Client: The target is a DUF2200 domain-containing protein from Atopobiaceae.

Target sequence: MDGPAKRYVDLLAAKVERKGRSREELASVVQWFLGYAPEELCDERLEAVSFADWLDNAPAYNPAAALVSGKVCGIDVAAVEDPTMHRVRVLDKLVDELAKGRPLEKILRQG

Starting minibinder: ESELFRRAKDLIRRRFPGNEYVDEAIELFEDFVRFFRRRERRRARRRRRRRRRERRAEAAIILQMLPIVINLLEDDDDDD

Here is the predicted structure of the unmutated complex.
Amino acid sequence: MDGPAKRYVDLLAAKVERKGRSREELASVVQWFLGYAPEELCDERLEAVSFADWLDNAPAYNPAAALVSGKVCGIDVAAVEDPTMHRVRVLDKLVDELAKGRPLEKILRQG
Amino acid sequence: ESELFRRAKDLIRRRFPGNEYVDEAIELFEDFVRFFRRRERRRARRRRRRRRRERRAEAAIILQMLPIVINLLEDDDDDD
Repeated sequence: MDGPAKRYVDLLAAKVERKGRSREELASVVQWFLGYAPEELCDERLEAVSFADWLDNAPAYNPAAALVSGKVCGIDVAAVEDPTMHRVRVLDKLVDELAKGRPLEKILRQG
Repeated sequence: ESELFRRAKDLIRRRFPGNEYVDEAIELFEDFVRFFRRRERRRARRRRRRRRRERRAEAAIILQMLPIVINLLEDDDDDD
């Protein structure tokens, strides 16, 4: 997580695009979760920040993320104790839901 | 690096032959494990218990991060 945020974001984009979703929909998930505007997800910005700092210093972390529950590959998102690891898990879960075709309004939980 | 860590990286490589993102995913996996392992090392209190605590923590980190990385590369959605 000391590497650039771009590495993970590019992999997430590849995953959702492989499933027929768009990078714009990924940007909507990121905006809801962390408060980054879509233009802040450009290569220049994402290369300039570590993944850990990108998660931990999000401009508007959404407390409704506490409503994200369920398992990804058998691991319960709500059971993660480390706050940075919890943010990774939430993001993984949201993107997994996007990749599985879940409507965006259901993915973006109402607080 | 531990044997479990090395085996986990080997698993990722062998499971997704020809996947164009495997190398980036391995780098991400290494970055995750090293980061959280470093955080756990800072929490060690006593030297005699440090290695045991570190081994348990590393294994837990690998087991939590490996599915995330595999999920990035997986083509099917069979975890419903």

Consultant: All structures and binding outcomes here are computational predictions, and none has been measured.

Client: What do the binder mutations F36→W and R38→A do?

Consultant: The ranking is essentially unchanged, so the starting design remains the running best. On binder helix 2, W36 covers the same target residues as phenylalanine: M1, D82, T84 and M85. A38 gives up a salt bridge to target D2, which appears dispensable here.

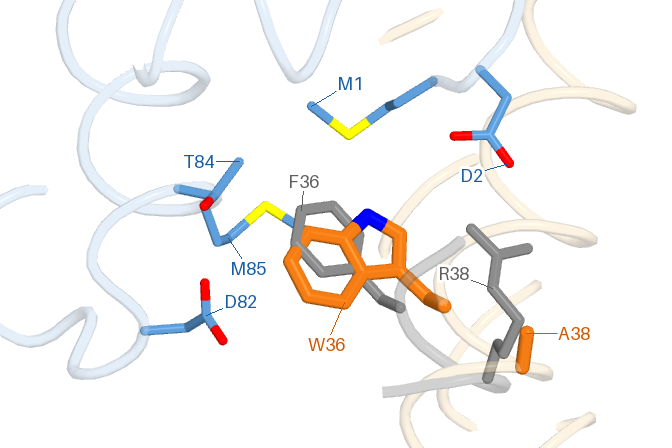
F36→W and R38→A near target D2, D82, T84 and M85, with old side chains gray, new ones orange and target residues blue. Dashes in these pictures mark polar contacts in a single prediction; the description keeps to bonds found in a majority of the models.

Client: Next, F32→A with M65→Q?

Consultant: This ranks about level, and neither is kept. A32 loses the ring's contacts with target Y8 and F51, while Q65, on helix 3, still meets target M85. New hydrogen bonds from binder residues 28 and 31 to target Y8 may compensate.

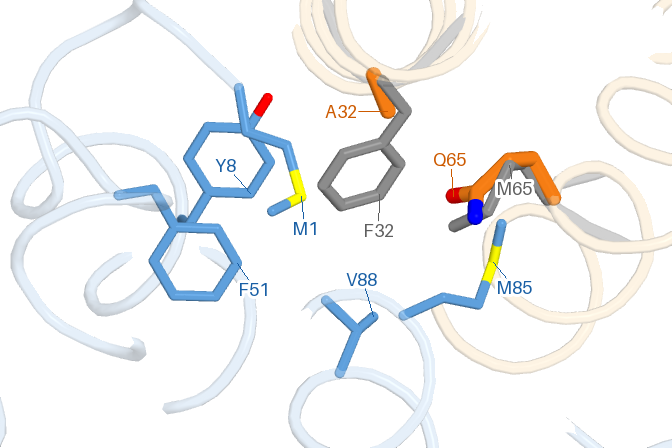
F32→A and M65→Q with target Y8, F51 and M85.

Client: How about F35→Y and D76→I?

Consultant: Predicted binding hardly moves, so both are dropped. Y35 holds on to target M1 and A52 but loses T84. In the binder's tail, I76 rests against target K19, which aspartate only grazed.

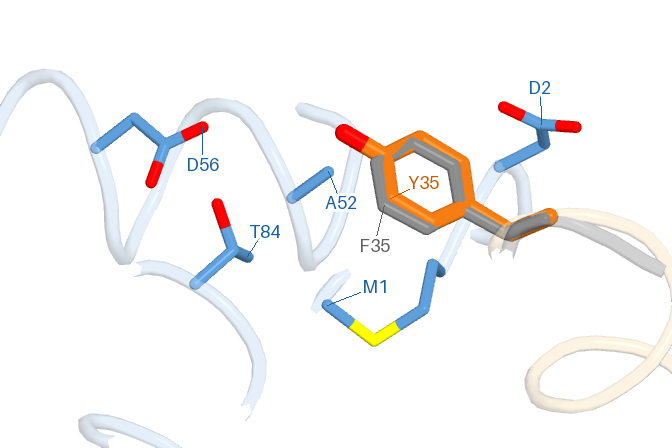
F35→Y with target M1, A52 and T84.

Client: And N71→R with L72→D?

Consultant: The pair is expected to hurt. At the end of helix 3, R71 trades hydrogen bonds to target D92 and D96 for salt bridges, and D72 pairs with target K15. But leucine's contacts with target Y8, L11 and L12 vanish, and the new charge pairs may not repay that lost hydrophobic burial.

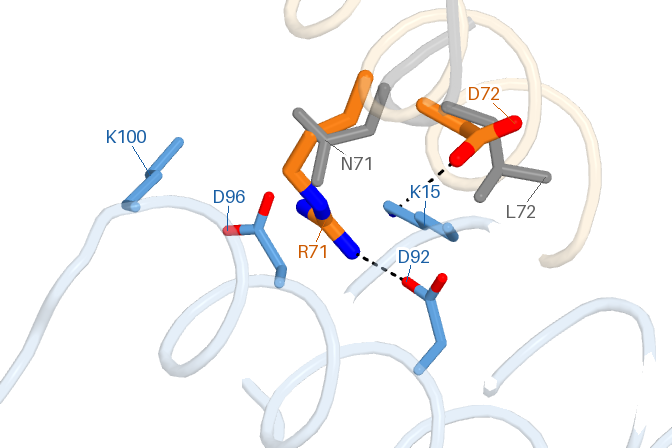
N71→R and L72→D with target K15, D92 and D96, the old binder laid onto the new pose.

Client: What about I68→V and L72→W?

Consultant: The modelled interface holds steady, and neither carries forward. W72 preserves leucine's contacts with target Y8, L11 and L12, suggesting room for a larger hydrophobic group. The shorter V68 keeps target D92 but loses V88 and R89.

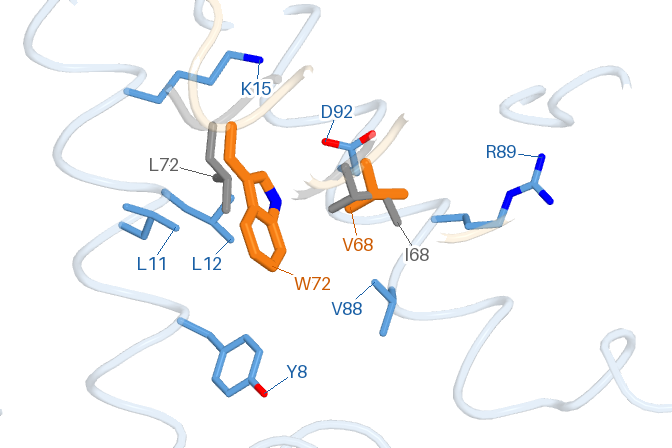
I68→V and L72→W with target Y8, L11, L12, V88, R89 and D92.

Client: Now Y21→E and L28→I?

Consultant: This ranks higher and becomes the running best. On helix 2, E21 still touches target L11, lets go of A14 and adds a salt bridge to R18. I28 meets target R7, Y8 and L11 just as leucine did. An acid plausibly suits these basic surroundings, but neither mutation can be credited alone.

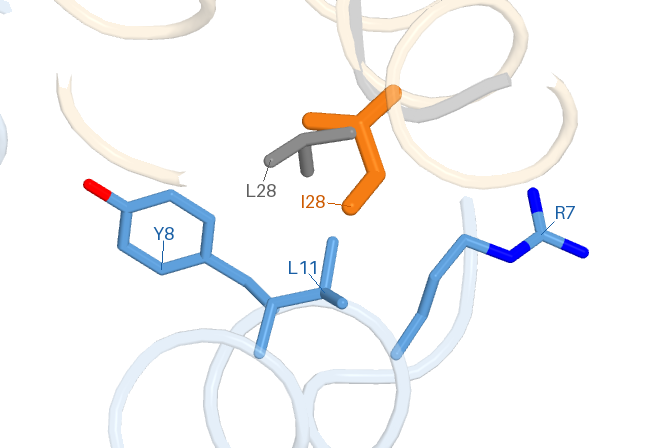
L28→I with target R7, Y8 and L11.

Client: From there, F36→Y and D76→E?

Consultant: The modelled interface deteriorates, and the pose shifts. Y36 hydrogen-bonds to target D82 and the M85 backbone but loses phenylalanine's packing against M1, T84 and M85. The hydroxyl may pull the ring from its seat. E76 gains a salt bridge to target K100 while staying near the like-charged D96.

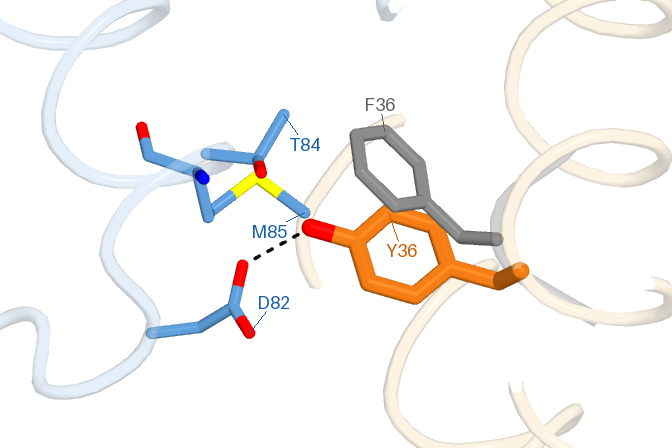
F36→Y with target D82, T84 and M85, the old binder laid onto the new pose.

Client: What happens with N71→F and L73→E?

Consultant: It ranks far lower, with no reliable pose from which to read contacts. Phenylalanine cannot replace N71's side-chain hydrogen bond to target D92, which is one possible cause. L73 only brushed target R18, although a charge there could disturb the binder itself.

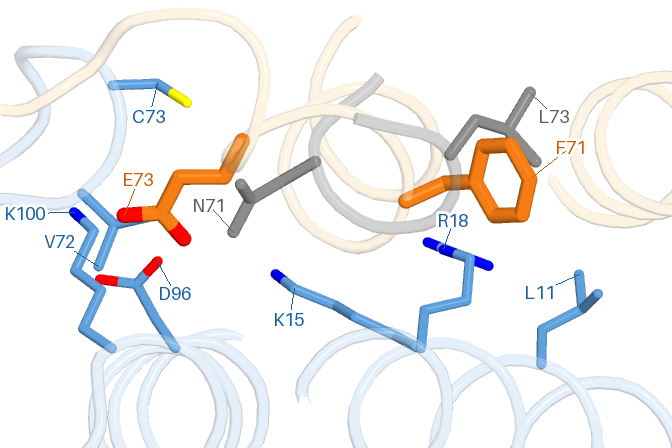
N71→F and L73→E with target K15, R18 and D96, the variant laid onto the earlier design's pose.

Client: And R39→Q with L72→Y?

Consultant: The design is predicted to bind much worse. R39, on helix 2, forms salt bridges with target D56 and D82 and a hydrogen bond with T84, whereas neutral Q39 makes no lasting contact. Y72 leaves target Y8 and hydrogen-bonds to D92, which loses its bond to binder N71. Either disruption could be responsible.

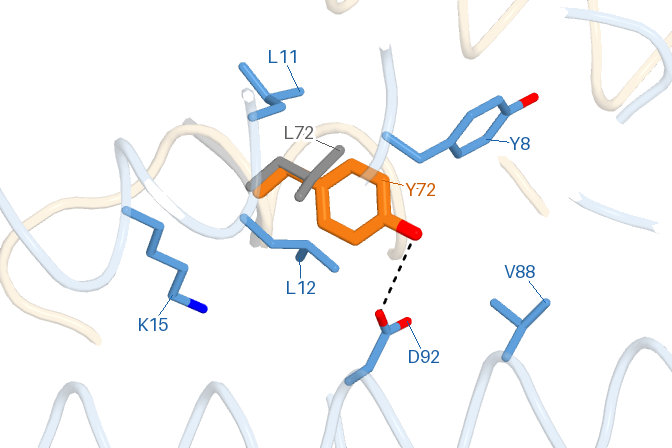
L72→Y with target Y8, L11, L12 and D92.

Client: How do I28→A and N71→Q fare?

Consultant: They are expected to hurt substantially. Alanine reaches only target R7, giving up Y8 and L11 and probably leaving a hydrophobic gap. The longer Q71 keeps the backbone hydrogen bond to target K15 but switches from D92 to D96.

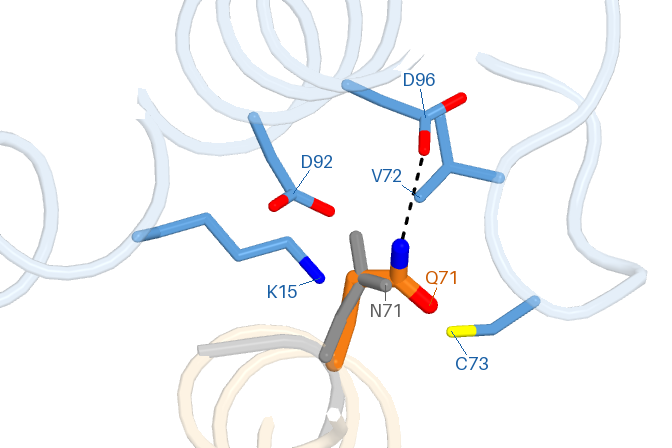
N71→Q with target K15, D92 and D96.

Client: Next, D31→H and Q64→W?

Consultant: The modelled interface deteriorates sharply. D31, on helix 2, hydrogen-bonds to the backbone of target M1, D2 and G3, while H31 touches only P4. On helix 3, W64 adds target R89 to its contacts, yet binder F32 and F35 lose M1. The bulkier residues may unsettle the fit around the target's N-terminus.

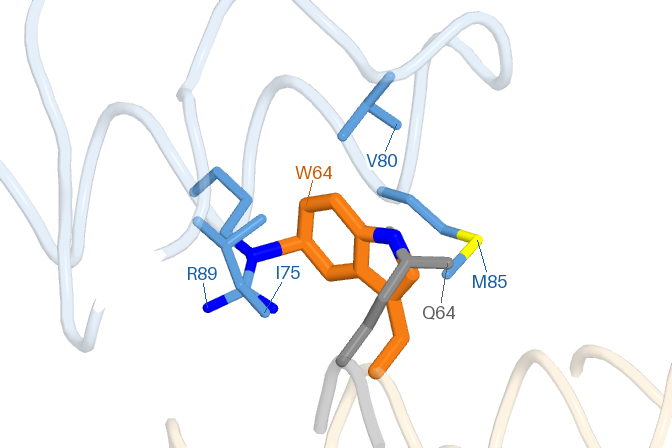
Q64→W with target I75, M85 and R89.

Client: What about I28→L and D31→N?

Consultant: This is predicted to bind better and takes over as the running best, with E21 retained. The restored leucine has the same partners, target R7, Y8 and L11. N31 exchanges the N-terminal backbone bonds for contact with target G3 and F51 and a hydrogen bond to R7. Removing a negative charge beside target D2 may help, though the two mutations arrive together.

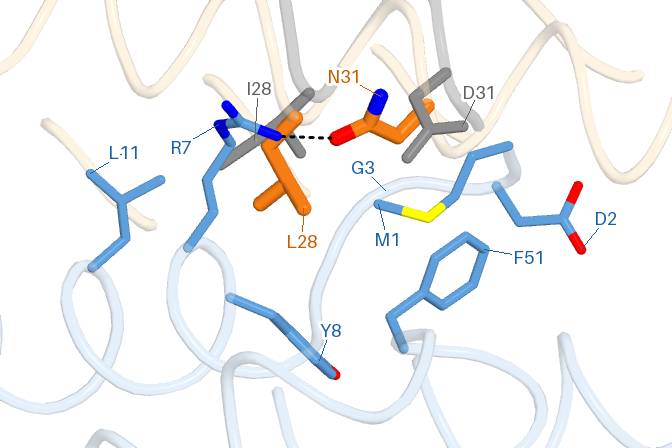
I28→L and D31→N with target D2, G3, R7, Y8, L11 and F51.

Client: Then F32→L and N71→D?

Consultant: That ranks lower. L32 keeps target F51 but loses Y8 and V88. D71 gains a salt bridge with target K15 but sits beside the acidic D92 and D96. Since alanine was tolerated at binder position 32 in an earlier round, charge repulsion seems the likelier cause.

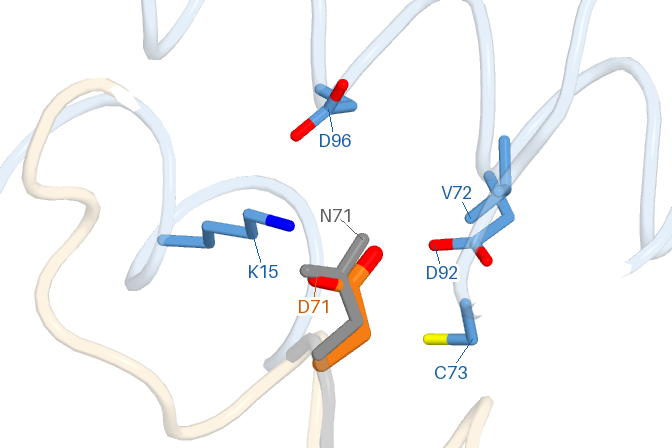
N71→D with target K15, D92 and D96.

Client: And A25→P with E27→L?

Consultant: Predicted binding worsens. Position 25 still touches target L11 and position 27 still touches R7, so their contacts don't explain it. Proline may strain helix 2, and farther away, hydrogen bonds to target K15 and R18 are lost.

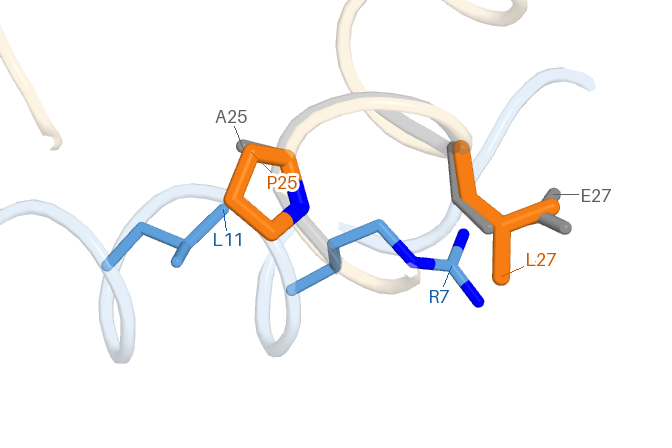
A25→P and E27→L with target R7 and L11.

Client: How about L28→Q and D76→N?

Consultant: The ranking falls steeply. Q28 keeps only target Y8, losing R7 and L11, while N76 adds a backbone hydrogen bond to target K19. As in the alanine round, position 28 appears to need a sizeable hydrophobic side chain.

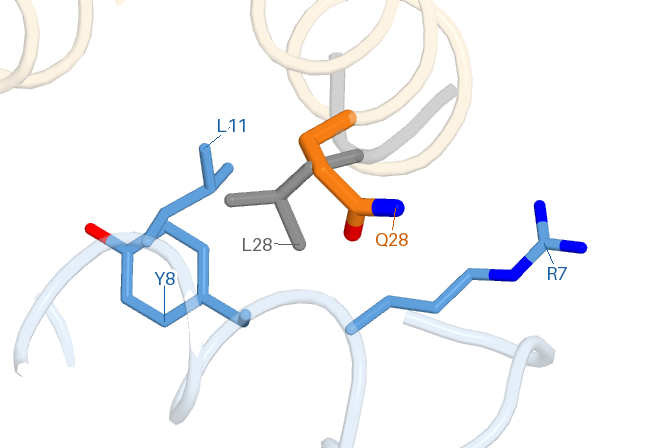
L28→Q with target R7, Y8 and L11.

Client: What do E21→L and F36→L do?

Consultant: Together they are expected to hurt a great deal. L21 stays against target L11 but cannot form the salt bridge to R18. L36 keeps target D82 and M85 but loses T84, perhaps because it covers less surface than a flat ring. This round cannot separate the two losses.

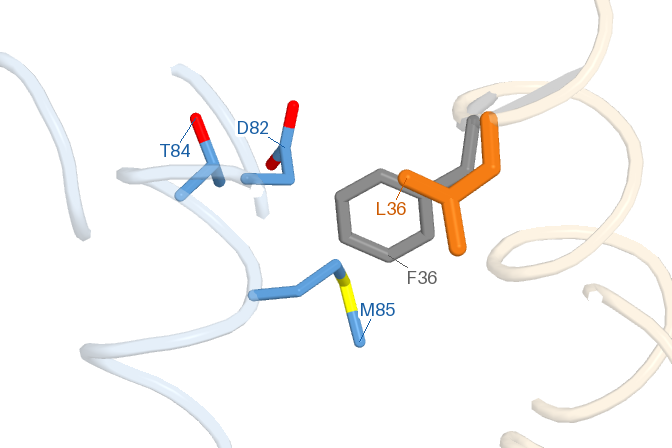
F36→L with target D82, T84 and M85.

Client: Now I68→V with E74→D?

Consultant: The design ranks about the same, so the running best stands. V68 matches isoleucine's contacts with target V88 and D92. In the tail, D74 loses a backbone hydrogen bond to target R18 at no evident cost.

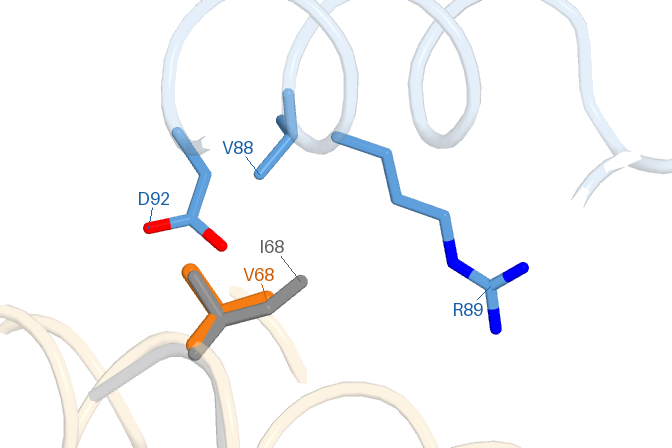
I68→V with target V88, R89 and D92.

Client: And E21→Q with E27→M?

Consultant: There is no clear change in predicted binding, and neither is adopted. M27 touches target R7 as glutamate did. Q21 keeps target L11 without the R18 salt bridge. That bridge therefore looks optional, which points toward F36→L in the earlier round with E21→L.

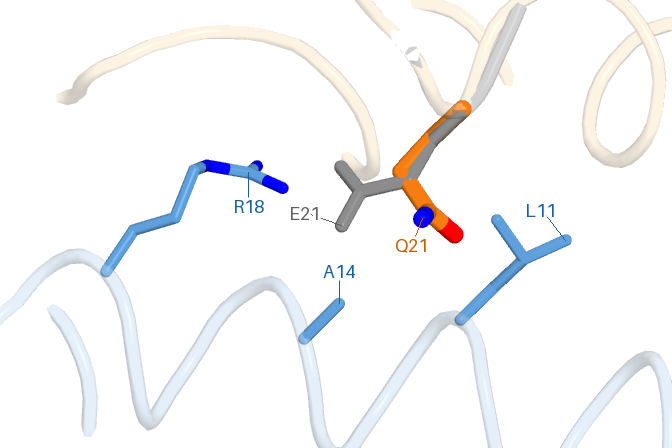
E21→Q with target L11, A14 and R18.

Client: What about F36→V and E74→S?

Consultant: The modelled interface deteriorates greatly. V36 makes no sustained contact, abandoning target D82, T84 and M85, whereas S74 preserves the backbone hydrogen bond to target R18. Losing the ring is the more plausible cause.

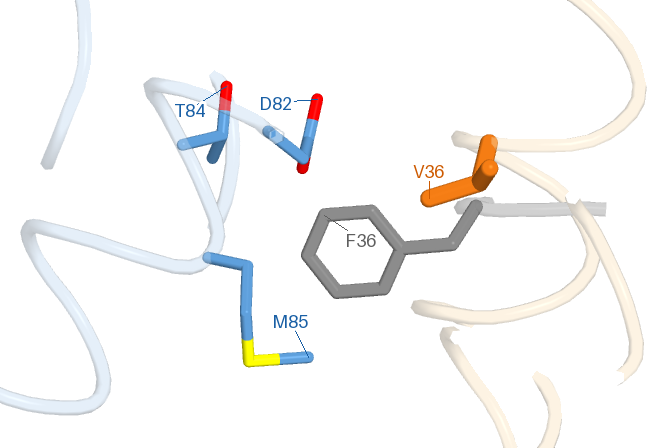
F36→V with target D82, T84 and M85.

Client: Which design is best overall?

Consultant: The one from the I28→L and D31→N round. It differs from the start only by Y21→E and D31→N, yet ranks far higher, with a confidently predicted interface.

Final sequence: ESELFRRAKDLIRRRFPGNEEVDEAIELFENFVRFFRRRERRRARRRRRRRRRERRAEAAIILQMLPIVINLLEDDDDDD

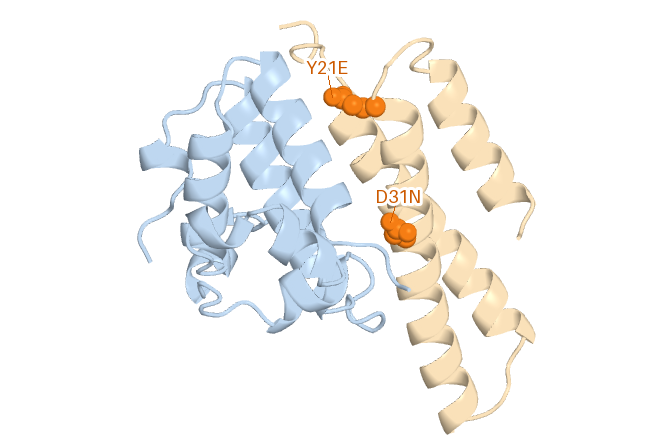
The final complex, with the target pale blue, the binder pale orange and side chains that differ from the start as orange spheres.

Client: So what does this target want from a binder?

Consultant: The predictions favor hydrophobic anchors with well-placed polar groups around them, though every mutation was paired, so individual roles are inferred. Binder position 28 suits leucine or isoleucine against target Y8 and L11. Position 36 suits phenylalanine or tryptophan over target T84 and M85, and position 72 suits leucine or tryptophan against target L11 and L12.

Among polar binder residues, the predictions favor R39 toward target D56 and D82, N71 between target K15 and D92, neutral N31 near target D2, and glutamate or glutamine at 21. Binder positions 38, 65, 68 and 74 appear more forgiving.

They disfavor small or polar residues at binder position 28, tyrosine or aliphatic residues at 36, aspartate or tyrosine at 72, replacing R39 or N71, and proline within helix 2. An added salt bridge is not expected to make up for a lost hydrophobic anchor.